# Mutating a minibinder against a Fictibacillus DUF5082 protein

Target, a DUF5082 domain-containing protein from Fictibacillus: MLGFMDGVRVQRQIESINRDIQQIKEVQLGLLTLQKETNTLSQNIARDVTQETREDIWKGKKQQEYKDMYESLDKTLSMFKGDIGQQVYYMEYWIYYLEGERSRLMVSLHEMKEALKKQESTK

Starting binder, 67 residues: SKLERVLKRARELIELIEDLADDAEDDDDDDDGAEERARFYRRVARKLRDAFDELKDTSDDLQRRRR

Predicted structure:
């Protein structure tokens, strides 16, 4: 009886870990999508600055103010993109941790099952 | 604008992560895994919130300069 209930508890822990891993992967996908959109925004800003400097705006002081504004935004977007990437990598390490814990529990569950078989054999 | 769209999506994702942390803290399970998971999500949300605040400040500053 007690060995059976321990096995049920371990199995529920394994299933909980599987749900946690899936949830973290879904958040990672969201972060990667946001990072891609941040990259696209940065590329659009660079194109817009190039186009405006070629076509009609490069007149001294106004030109420099425009460049300063876009450089500030581009720098901050680059930092934001980097911070997203750091969290994606942190989440990847958390997944590896959980996969390791799941593996230990699976071994423990196997050992519990083998111990129960021995008990039945030696009545 | 595209910047405003990025800010909106970032805020929504950060709020989702904060909700996941809240859910882990409200878990009836008395195991250390729930506390560890809550701390994990809190840390991620805090780092992203700090980065978001910097981007939001830059966005606001640019809007003031264009006026």
């Amino acid at each position: 009886m007690l060995g059976f209930m321990d096995g049920v508890r371990v199995q529920r822990q394994i299933e909980s870990i599987n749900r946690d891993i899936q949830q973290i992967k879904e958040v990672q996908l969201g972060l990667l999508t946001l990072q891609k959109e941040t990259n696209t925004l940065s590329q659009n800003i660079a194109r817009d600055v190039t186009q405006e400097t070629r076509e009609d705006i490069w007149k001294g002081k106004k030109q420099q103010e425009y460049k300063d504004m876009y450089e500030s935004l581009d720098k901050t977007l680059s930092m934001f993109k980097g911070d997203i990437g750091q969290q994606v990598y942190y989440m990847e390490y958390w997944i590896y941790y959980l996969e390791g814990e799941r593996s230990r529990l699976m071994v423990s569950l196997h050992e519990m099952k083998e111990a129960l078989k021995k008990q039945e054999s030696t009545k | 604008s595209k910047l405003e769209r990025v800010l909106k999506r970032a805020r929504e994702l950060i709020e989702l992560i904060e909700d996941l942390a809240d859910d882990a803290e409200d878990d009836d399970d008395d195991d250390d895994g729930a506390e560890e998971r809550a701390r994990f999500y809190r840390r991620v949300a805090r780092k992203l919130r700090d980065a978001f605040d910097e981007l939001k400040d830059t966005s606001d500053d640019l809007q003031r300069r264009r006026r």

The site is a long helical surface on the target, and the binder lays two helices along it. Binder helix 1 runs past the target's Leu41, Glu37, Leu34, Leu31 and Val27. Helix 2 reaches from the target's Asp20 and Trp94, past Tyr90, Gln87 and Phe80, to Met69.

All structures and binding outcomes here come from computation, and none has been measured. Each variant is built on the current lead, the best design so far, and compared with it. Mutations are always in the binder.

## Alanine in place of Glu36

What happens when this helix 2 side chain is cut back to a methyl group?

Result: a predicted loss. Alanine still touches the target's Trp94, as glutamate does, but the binder's Val44 loses contact with target Tyr90. A longer side chain may cover the tryptophan ring better. The starting design remains the current lead.

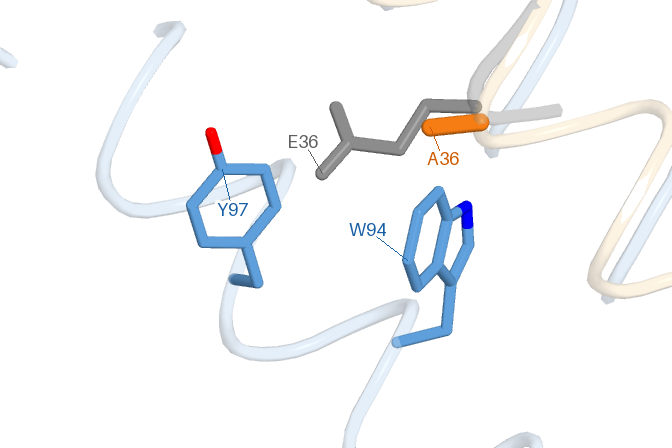
Alanine in place of Glu36 beside Trp94 and Tyr97, with the old side chain gray, the new one orange and target residues blue. Each close-up shows one of several predicted models, with close polar atoms joined by dashes; a bond that most other predictions lack is treated as absent in the text.

## Arginine in place of Ala10, methionine in place of Leu55

How does the binder fare with a longer side chain on each helix?

Result: the predicted loss is large, and the variant has no reliable binding position. In the current lead, Ala10 sits against the target's Leu34 and Phe80, and Leu55 against Thr76, Leu77 and Phe80. A bulky, charged arginine may not fit where alanine does, but either mutation could be responsible.

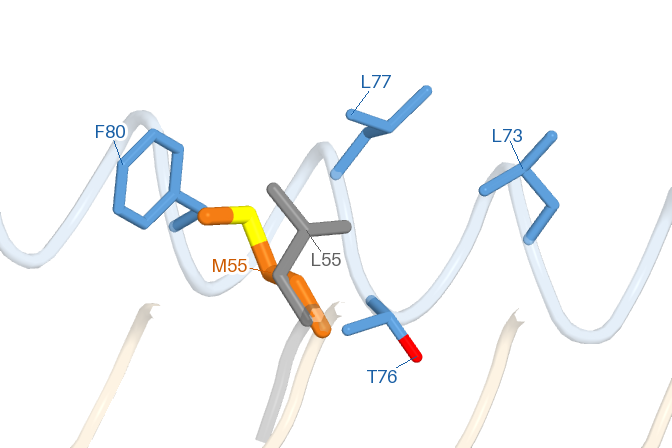
Methionine in place of Leu55 near target Thr76, Leu77 and Phe80, with the variant laid onto the earlier design's pose.

## Arginine in place of Leu3, asparagine in place of Val6

What do two polar residues do at the start of helix 1?

Result: a large predicted loss, with no dependable placement on the target. The original Leu3 contacts the target's Leu41 and Leu73, while Val6 contacts Glu37 and Leu41. Together they cover Leu41 with hydrocarbon, a job that polar groups probably do poorly. Their separate effects are unknown here.

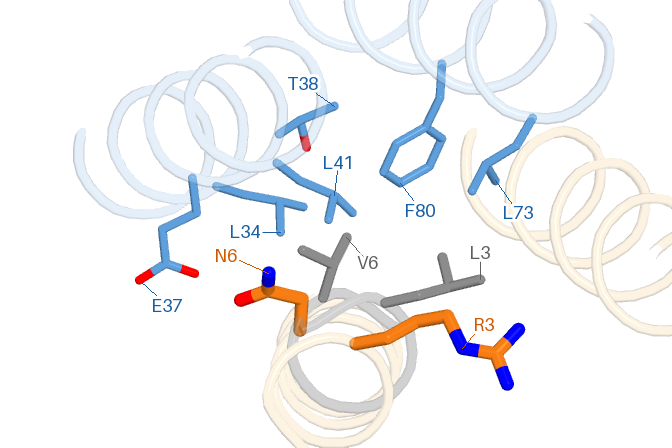
Arginine in place of Leu3 and asparagine in place of Val6 near target Glu37, Leu41 and Leu73, with the variant laid onto the earlier design's pose.

## Methionine in place of Leu3

What if position 3 changes shape but stays hydrophobic?

Result: this too brings a large predicted loss, and the binder's position is uncertain. Methionine is unbranched and more flexible than leucine, so it may fit less snugly against the target's Leu41 and Leu73. There are no trustworthy new contacts to confirm that, but hydrophobic character alone appears insufficient.

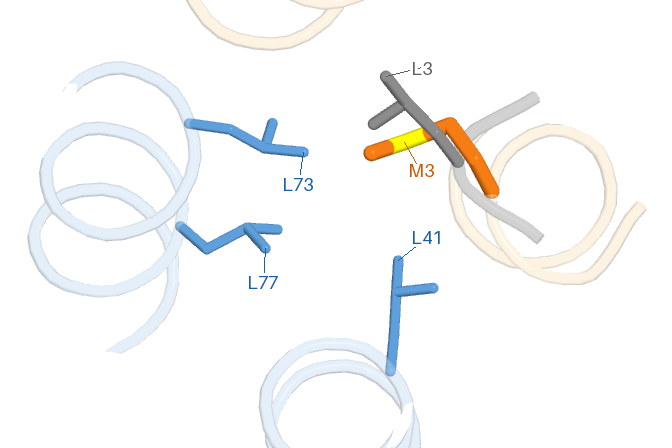
Methionine in place of Leu3, with target Leu41, Leu73 and Leu77.

## Tyrosine in place of Arg37, aspartate in place of Leu55

What follows from removing a positive charge and adding a negative one along helix 2?

Result: the model gives a large loss and no convincing complex. Arg37 forms a salt bridge with the target's Asp20, which neutral tyrosine cannot reproduce. Aspartate meanwhile puts a charge where Leu55 meets the target's nonpolar Leu77 and Phe80. Either could be costly, and the current lead stands.

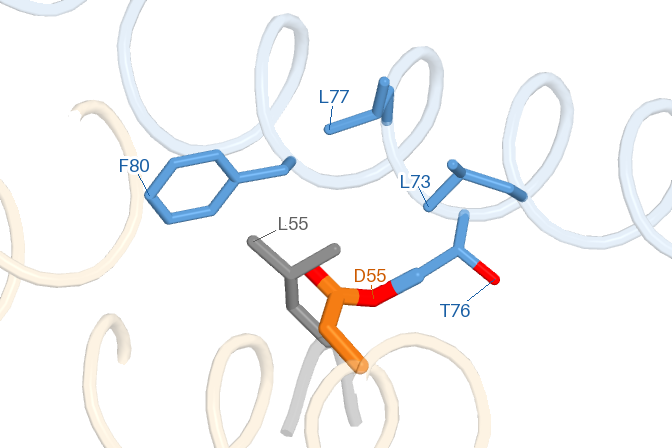
Aspartate in place of Leu55, with target Leu73, Thr76, Leu77 and Phe80.

## Glutamate in place of Lys2, histidine in place of Arg43

How does exchanging two basic residues, one on each helix, affect the design?

Result: a large predicted gain. Lys2 only grazes the target's Leu41 and Asn44, whereas Glu2 rests on Leu41 and hydrogen-bonds to Asn44. His43 keeps the contact that arginine makes with target Tyr90. Elsewhere, the binder's Tyr41 now packs against target Gln23, in addition to hydrogen-bonding with it.

A carboxylate is a good partner for an asparagine amide, so the new bond is a plausible contributor, though neither mutation is tested alone. Both are carried forward in the new current lead.

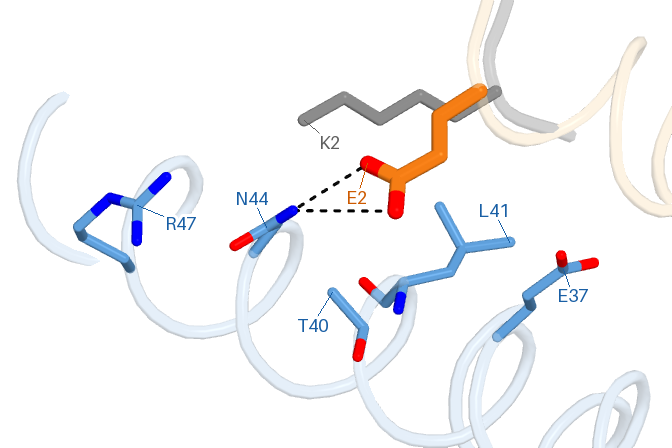
Glutamate in place of Lys2, with target Glu37, Thr40, Leu41, Asn44 and Arg47.

## Asparagine in place of Leu48

What does a polar side chain of similar size do midway along helix 2?

Result: the variant shows a large predicted loss. Leu48 fits among the target's Leu31, Ile84 and Gln87, and asparagine only brushes them. The binder's Phe40 also loses target Ile24, and its Tyr41 loses both the hydrogen bond and the packing with Gln23. This suggests that Leu48 helps seat a longer stretch of the helix.

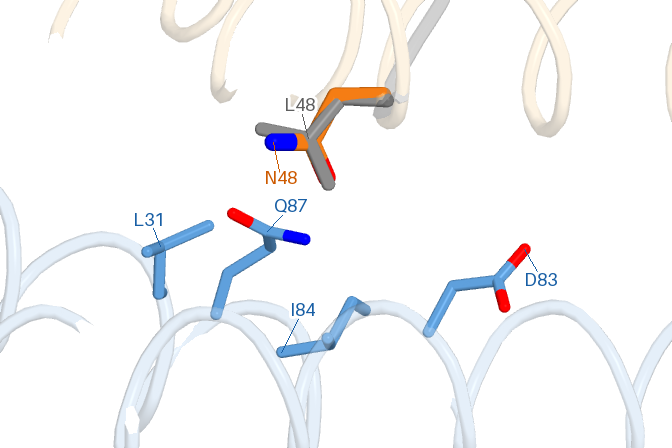
Asparagine in place of Leu48, with target Leu31, Asp83, Ile84 and Gln87.

## Leucine in place of Tyr41

How does an aliphatic side chain compare with this aromatic one on helix 2?

Result: a large loss is predicted, and the binder finds no well-defined position. Tyr41 hydrogen-bonds to the target's Gln23 and lies against Gln23 and Ile24. Leucine has neither the hydroxyl nor the broad ring, so it probably cannot serve this partly polar, partly hydrophobic spot.

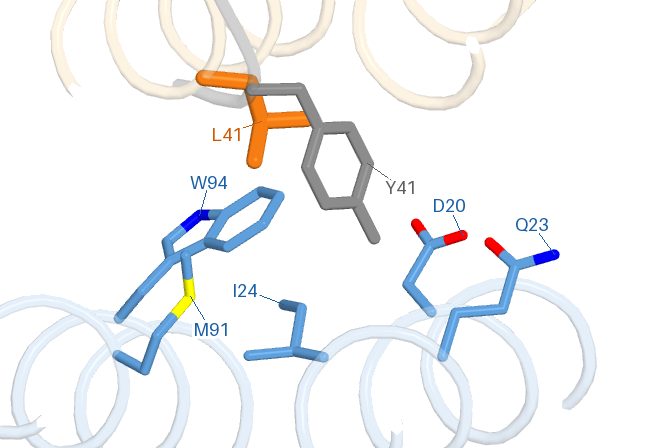
Leucine in place of Tyr41, with target Asp20, Gln23, Ile24, Met91 and Trp94.

## Lysine in place of Glu36, glutamine in place of Leu48

What happens when helix 2 takes a charge reversal and an amide together?

Result: the pair produces a large predicted loss. Lys36 still touches the target's Trp94. Gln48 keeps target Leu31 and Gln87 but loses Ile84. The binder's Leu20 and Tyr41 stop packing against target Gln23, and its Val44 trades Tyr90 for Met91. A polar group at 48 may again unsettle the helix, although lysine could share the blame.

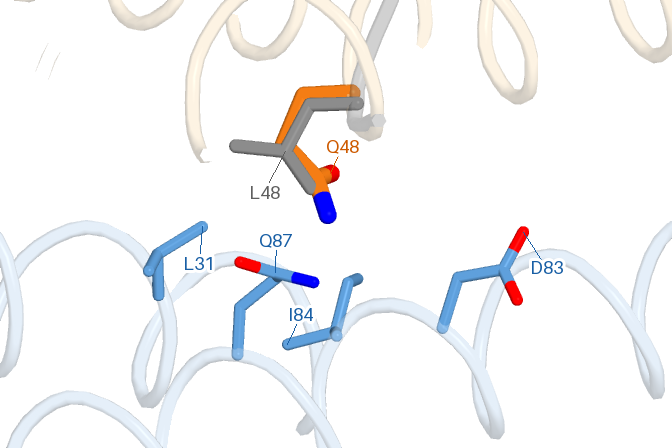
Glutamine in place of Leu48, with target Leu31, Asp83, Ile84 and Gln87.

## Lysine in place of Leu55

What does a positive charge do at position 55, with nothing else changed?

Result: another large predicted loss, with no credible binding arrangement. Leucine offers a compact nonpolar surface to the target's Thr76, Leu77 and Phe80. Lysine changes that shape and brings a charge that none of the three can neutralize, both likely drawbacks.

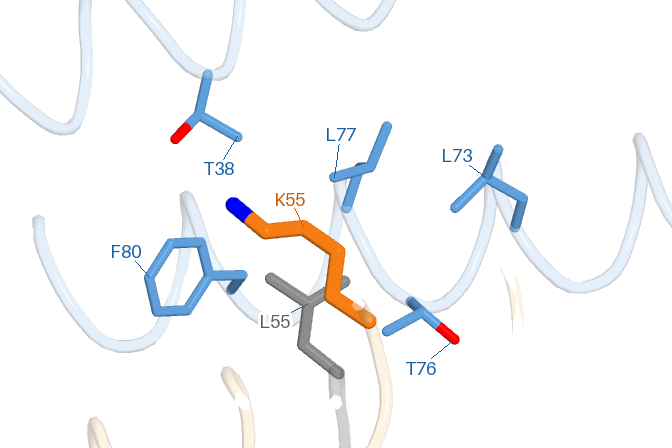
Lysine in place of Leu55, with target Leu73, Thr76, Leu77 and Phe80.

## Arginine in place of Phe40, tryptophan in place of Val44

How does the binder respond when two hydrophobic residues a turn apart on helix 2 are exchanged?

Result: predicted binding is about unchanged, but the binder sits differently. In the current lead, Phe40 contacts the target's Ile24, Tyr90, Met91 and Trp94, and Val44 contacts Gln87 and Tyr90. In the variant, Arg40 forms a salt bridge with target Asp48, and Trp44 lies on target Leu41, Asn44 and Ile45.

The tie therefore does not show that the original site accepts these residues. Neither mutation is kept.

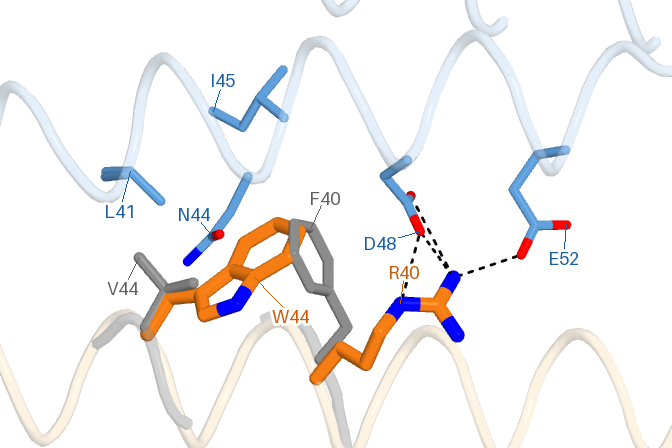
Arginine in place of Phe40 and tryptophan in place of Val44 near target Leu41, Asn44, Ile45 and Asp48, with the old binder laid onto the new pose.

## Phenylalanine in place of Leu13

What does an aromatic ring do in the middle of helix 1?

Result: it gives a predicted loss. Phenylalanine keeps leucine's contacts with the target's Gly30 and Leu31 and adds Val27, but the binder's Tyr41 loses target Ile24. The ring may gain its own contact by disturbing the fit nearby.

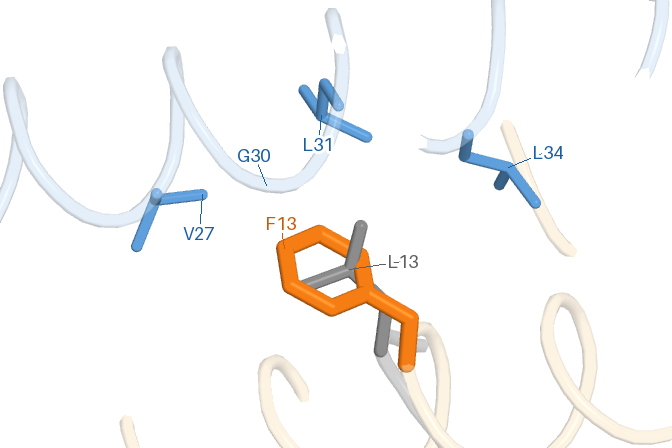
Phenylalanine in place of Leu13, with target Val27, Gly30, Leu31 and Leu34.

## Isoleucine in place of Leu55

How does leucine's isomer perform at this position?

Result: the predicted loss is large, and the complex is no longer reliably defined. Isoleucine matches leucine in size and hydrophobicity but branches closer to the backbone. The patch formed by the target's Thr76, Leu77 and Phe80 thus seems sensitive to shape.

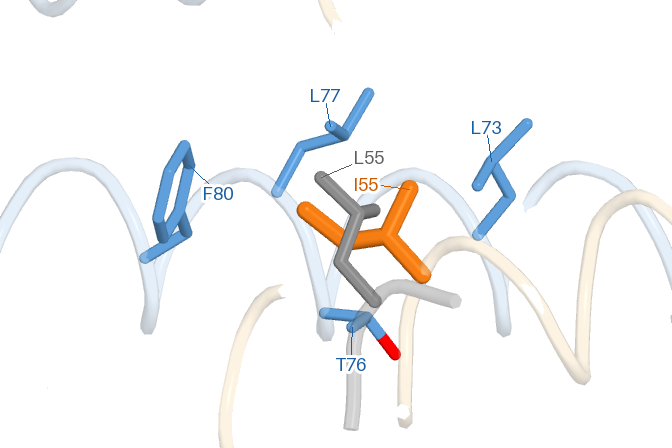
Isoleucine in place of Leu55, with target Leu73, Thr76, Leu77 and Phe80.

## Arginine in place of Gly33

What happens when a glycine early in helix 2 receives a long, basic side chain?

Result: the model predicts a gain. Glycine has no lasting contact with the target. Arginine lies against the target's Ser16 and Ile17, hydrogen-bonds to Ser16 and forms a salt bridge with Asp20. The binder's Glu36 also gains a hydrogen bond to target Tyr97.

Arginine's reach and charge appear to suit this polar, acidic end of the site, and it generally favors a helix more than glycine does. Arg33 joins Glu2 and His43 in the current lead.

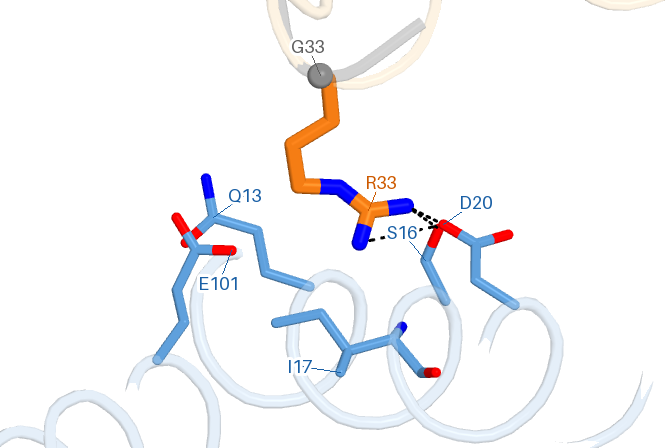
Arginine in place of Gly33, with target Gln13, Ser16, Ile17, Asp20 and Glu101.

## Phenylalanine in place of Leu3, glutamate in place of Leu48

How do a ring on helix 1 and an acid on helix 2 fare together?

Result: a predicted loss. Leu3 in the current lead touches only the target's Leu41, while Phe3 also reaches Leu73. Glu48 retains leucine's contacts with target Leu31, Ile84 and Gln87. The contacts do not explain the outcome. Placing a charge beside hydrophobic residues may be the cost, but the two mutations cannot be separated.

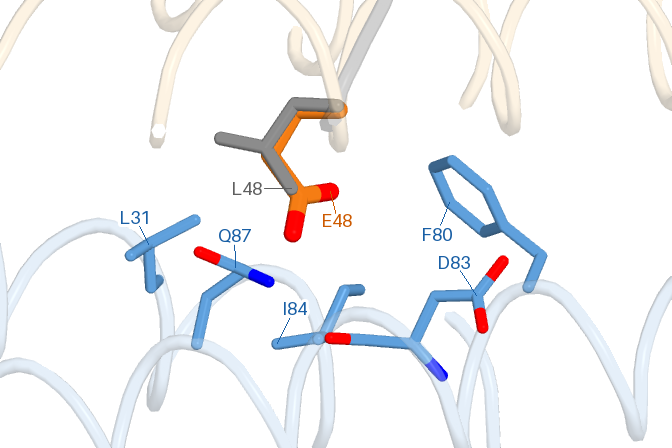
Glutamate in place of Leu48, with target Leu31, Phe80, Asp83, Ile84 and Gln87.

## Leucine in place of Glu2, methionine in place of Leu55

What is the effect of these two nonpolar replacements, one on each helix?

Result: together they cause a large predicted loss. Leu2 touches the target's Thr40 and Leu41 but cannot make glutamate's hydrogen bond to Asn44. Met55 keeps target Thr76, Leu77 and Phe80. The binder's Ala10 gains target Phe80, but its Arg33 stops packing on Ser16, Glu36 loses the bond to Tyr97, and Val44 loses Tyr90. Either mutation might drive these distant shifts, and neither is kept.

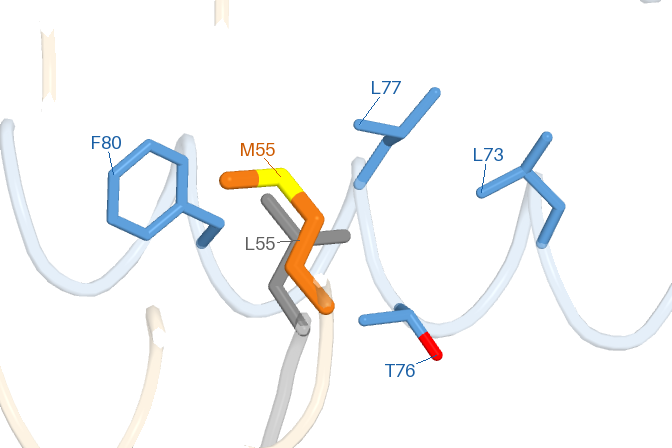
Methionine in place of Leu55, with target Leu73, Thr76, Leu77 and Phe80.

## The final design

The best design overall carries glutamate in place of Lys2, arginine in place of Gly33 and histidine in place of Arg43. It shows a large predicted gain over the start, and its interface is modelled with confidence.

Final binder: SELERVLKRARELIELIEDLADDAEDDDDDDDRAEERARFYRHVARKLRDAFDELKDTSDDLQRRRR

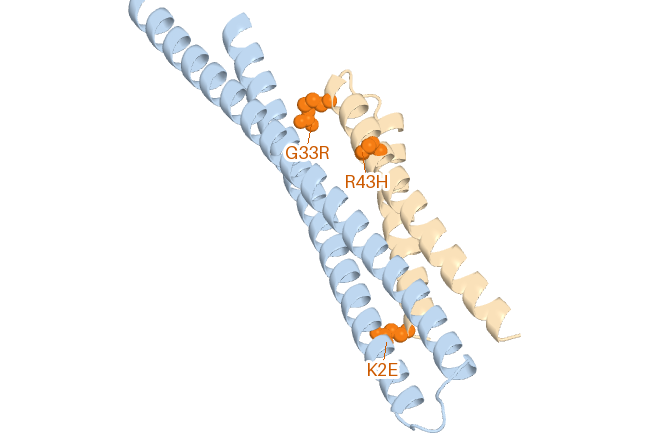
The whole final complex, with the target pale blue, the binder pale orange and the side chains that differ from the start as orange spheres.

## What this target wants from a binder

The predictions favor a closely fitted hydrophobic strip. That means leucine at binder position 3 against the target's Leu41, at 13 against Gly30 and Leu31, at 48 against Leu31 and Ile84, and at 55 against Leu77 and Phe80. Binder Tyr41 supplies both packing and a hydrogen bond at target Gln23. Phe40 and Val44 cover the surface around target Tyr90 and Met91, though their only test moves the binder.

Toward the ends, the predictions favor polar side chains that reach a partner: binder Arg33 and Arg37 at the target's Asp20, Glu36 at Trp94 and Tyr97, and Glu2 at Asn44. The support is most direct for Arg33 and Glu36, while Glu2 and His43 succeed only as a tested pair.

They argue against polar or charged residues at 48 and 55, cutting Glu36 back to alanine, and exchanging Tyr41 for leucine. Even hydrophobic swaps call for caution, since methionine at 3, phenylalanine at 13 and isoleucine at 55 each bring a predicted loss.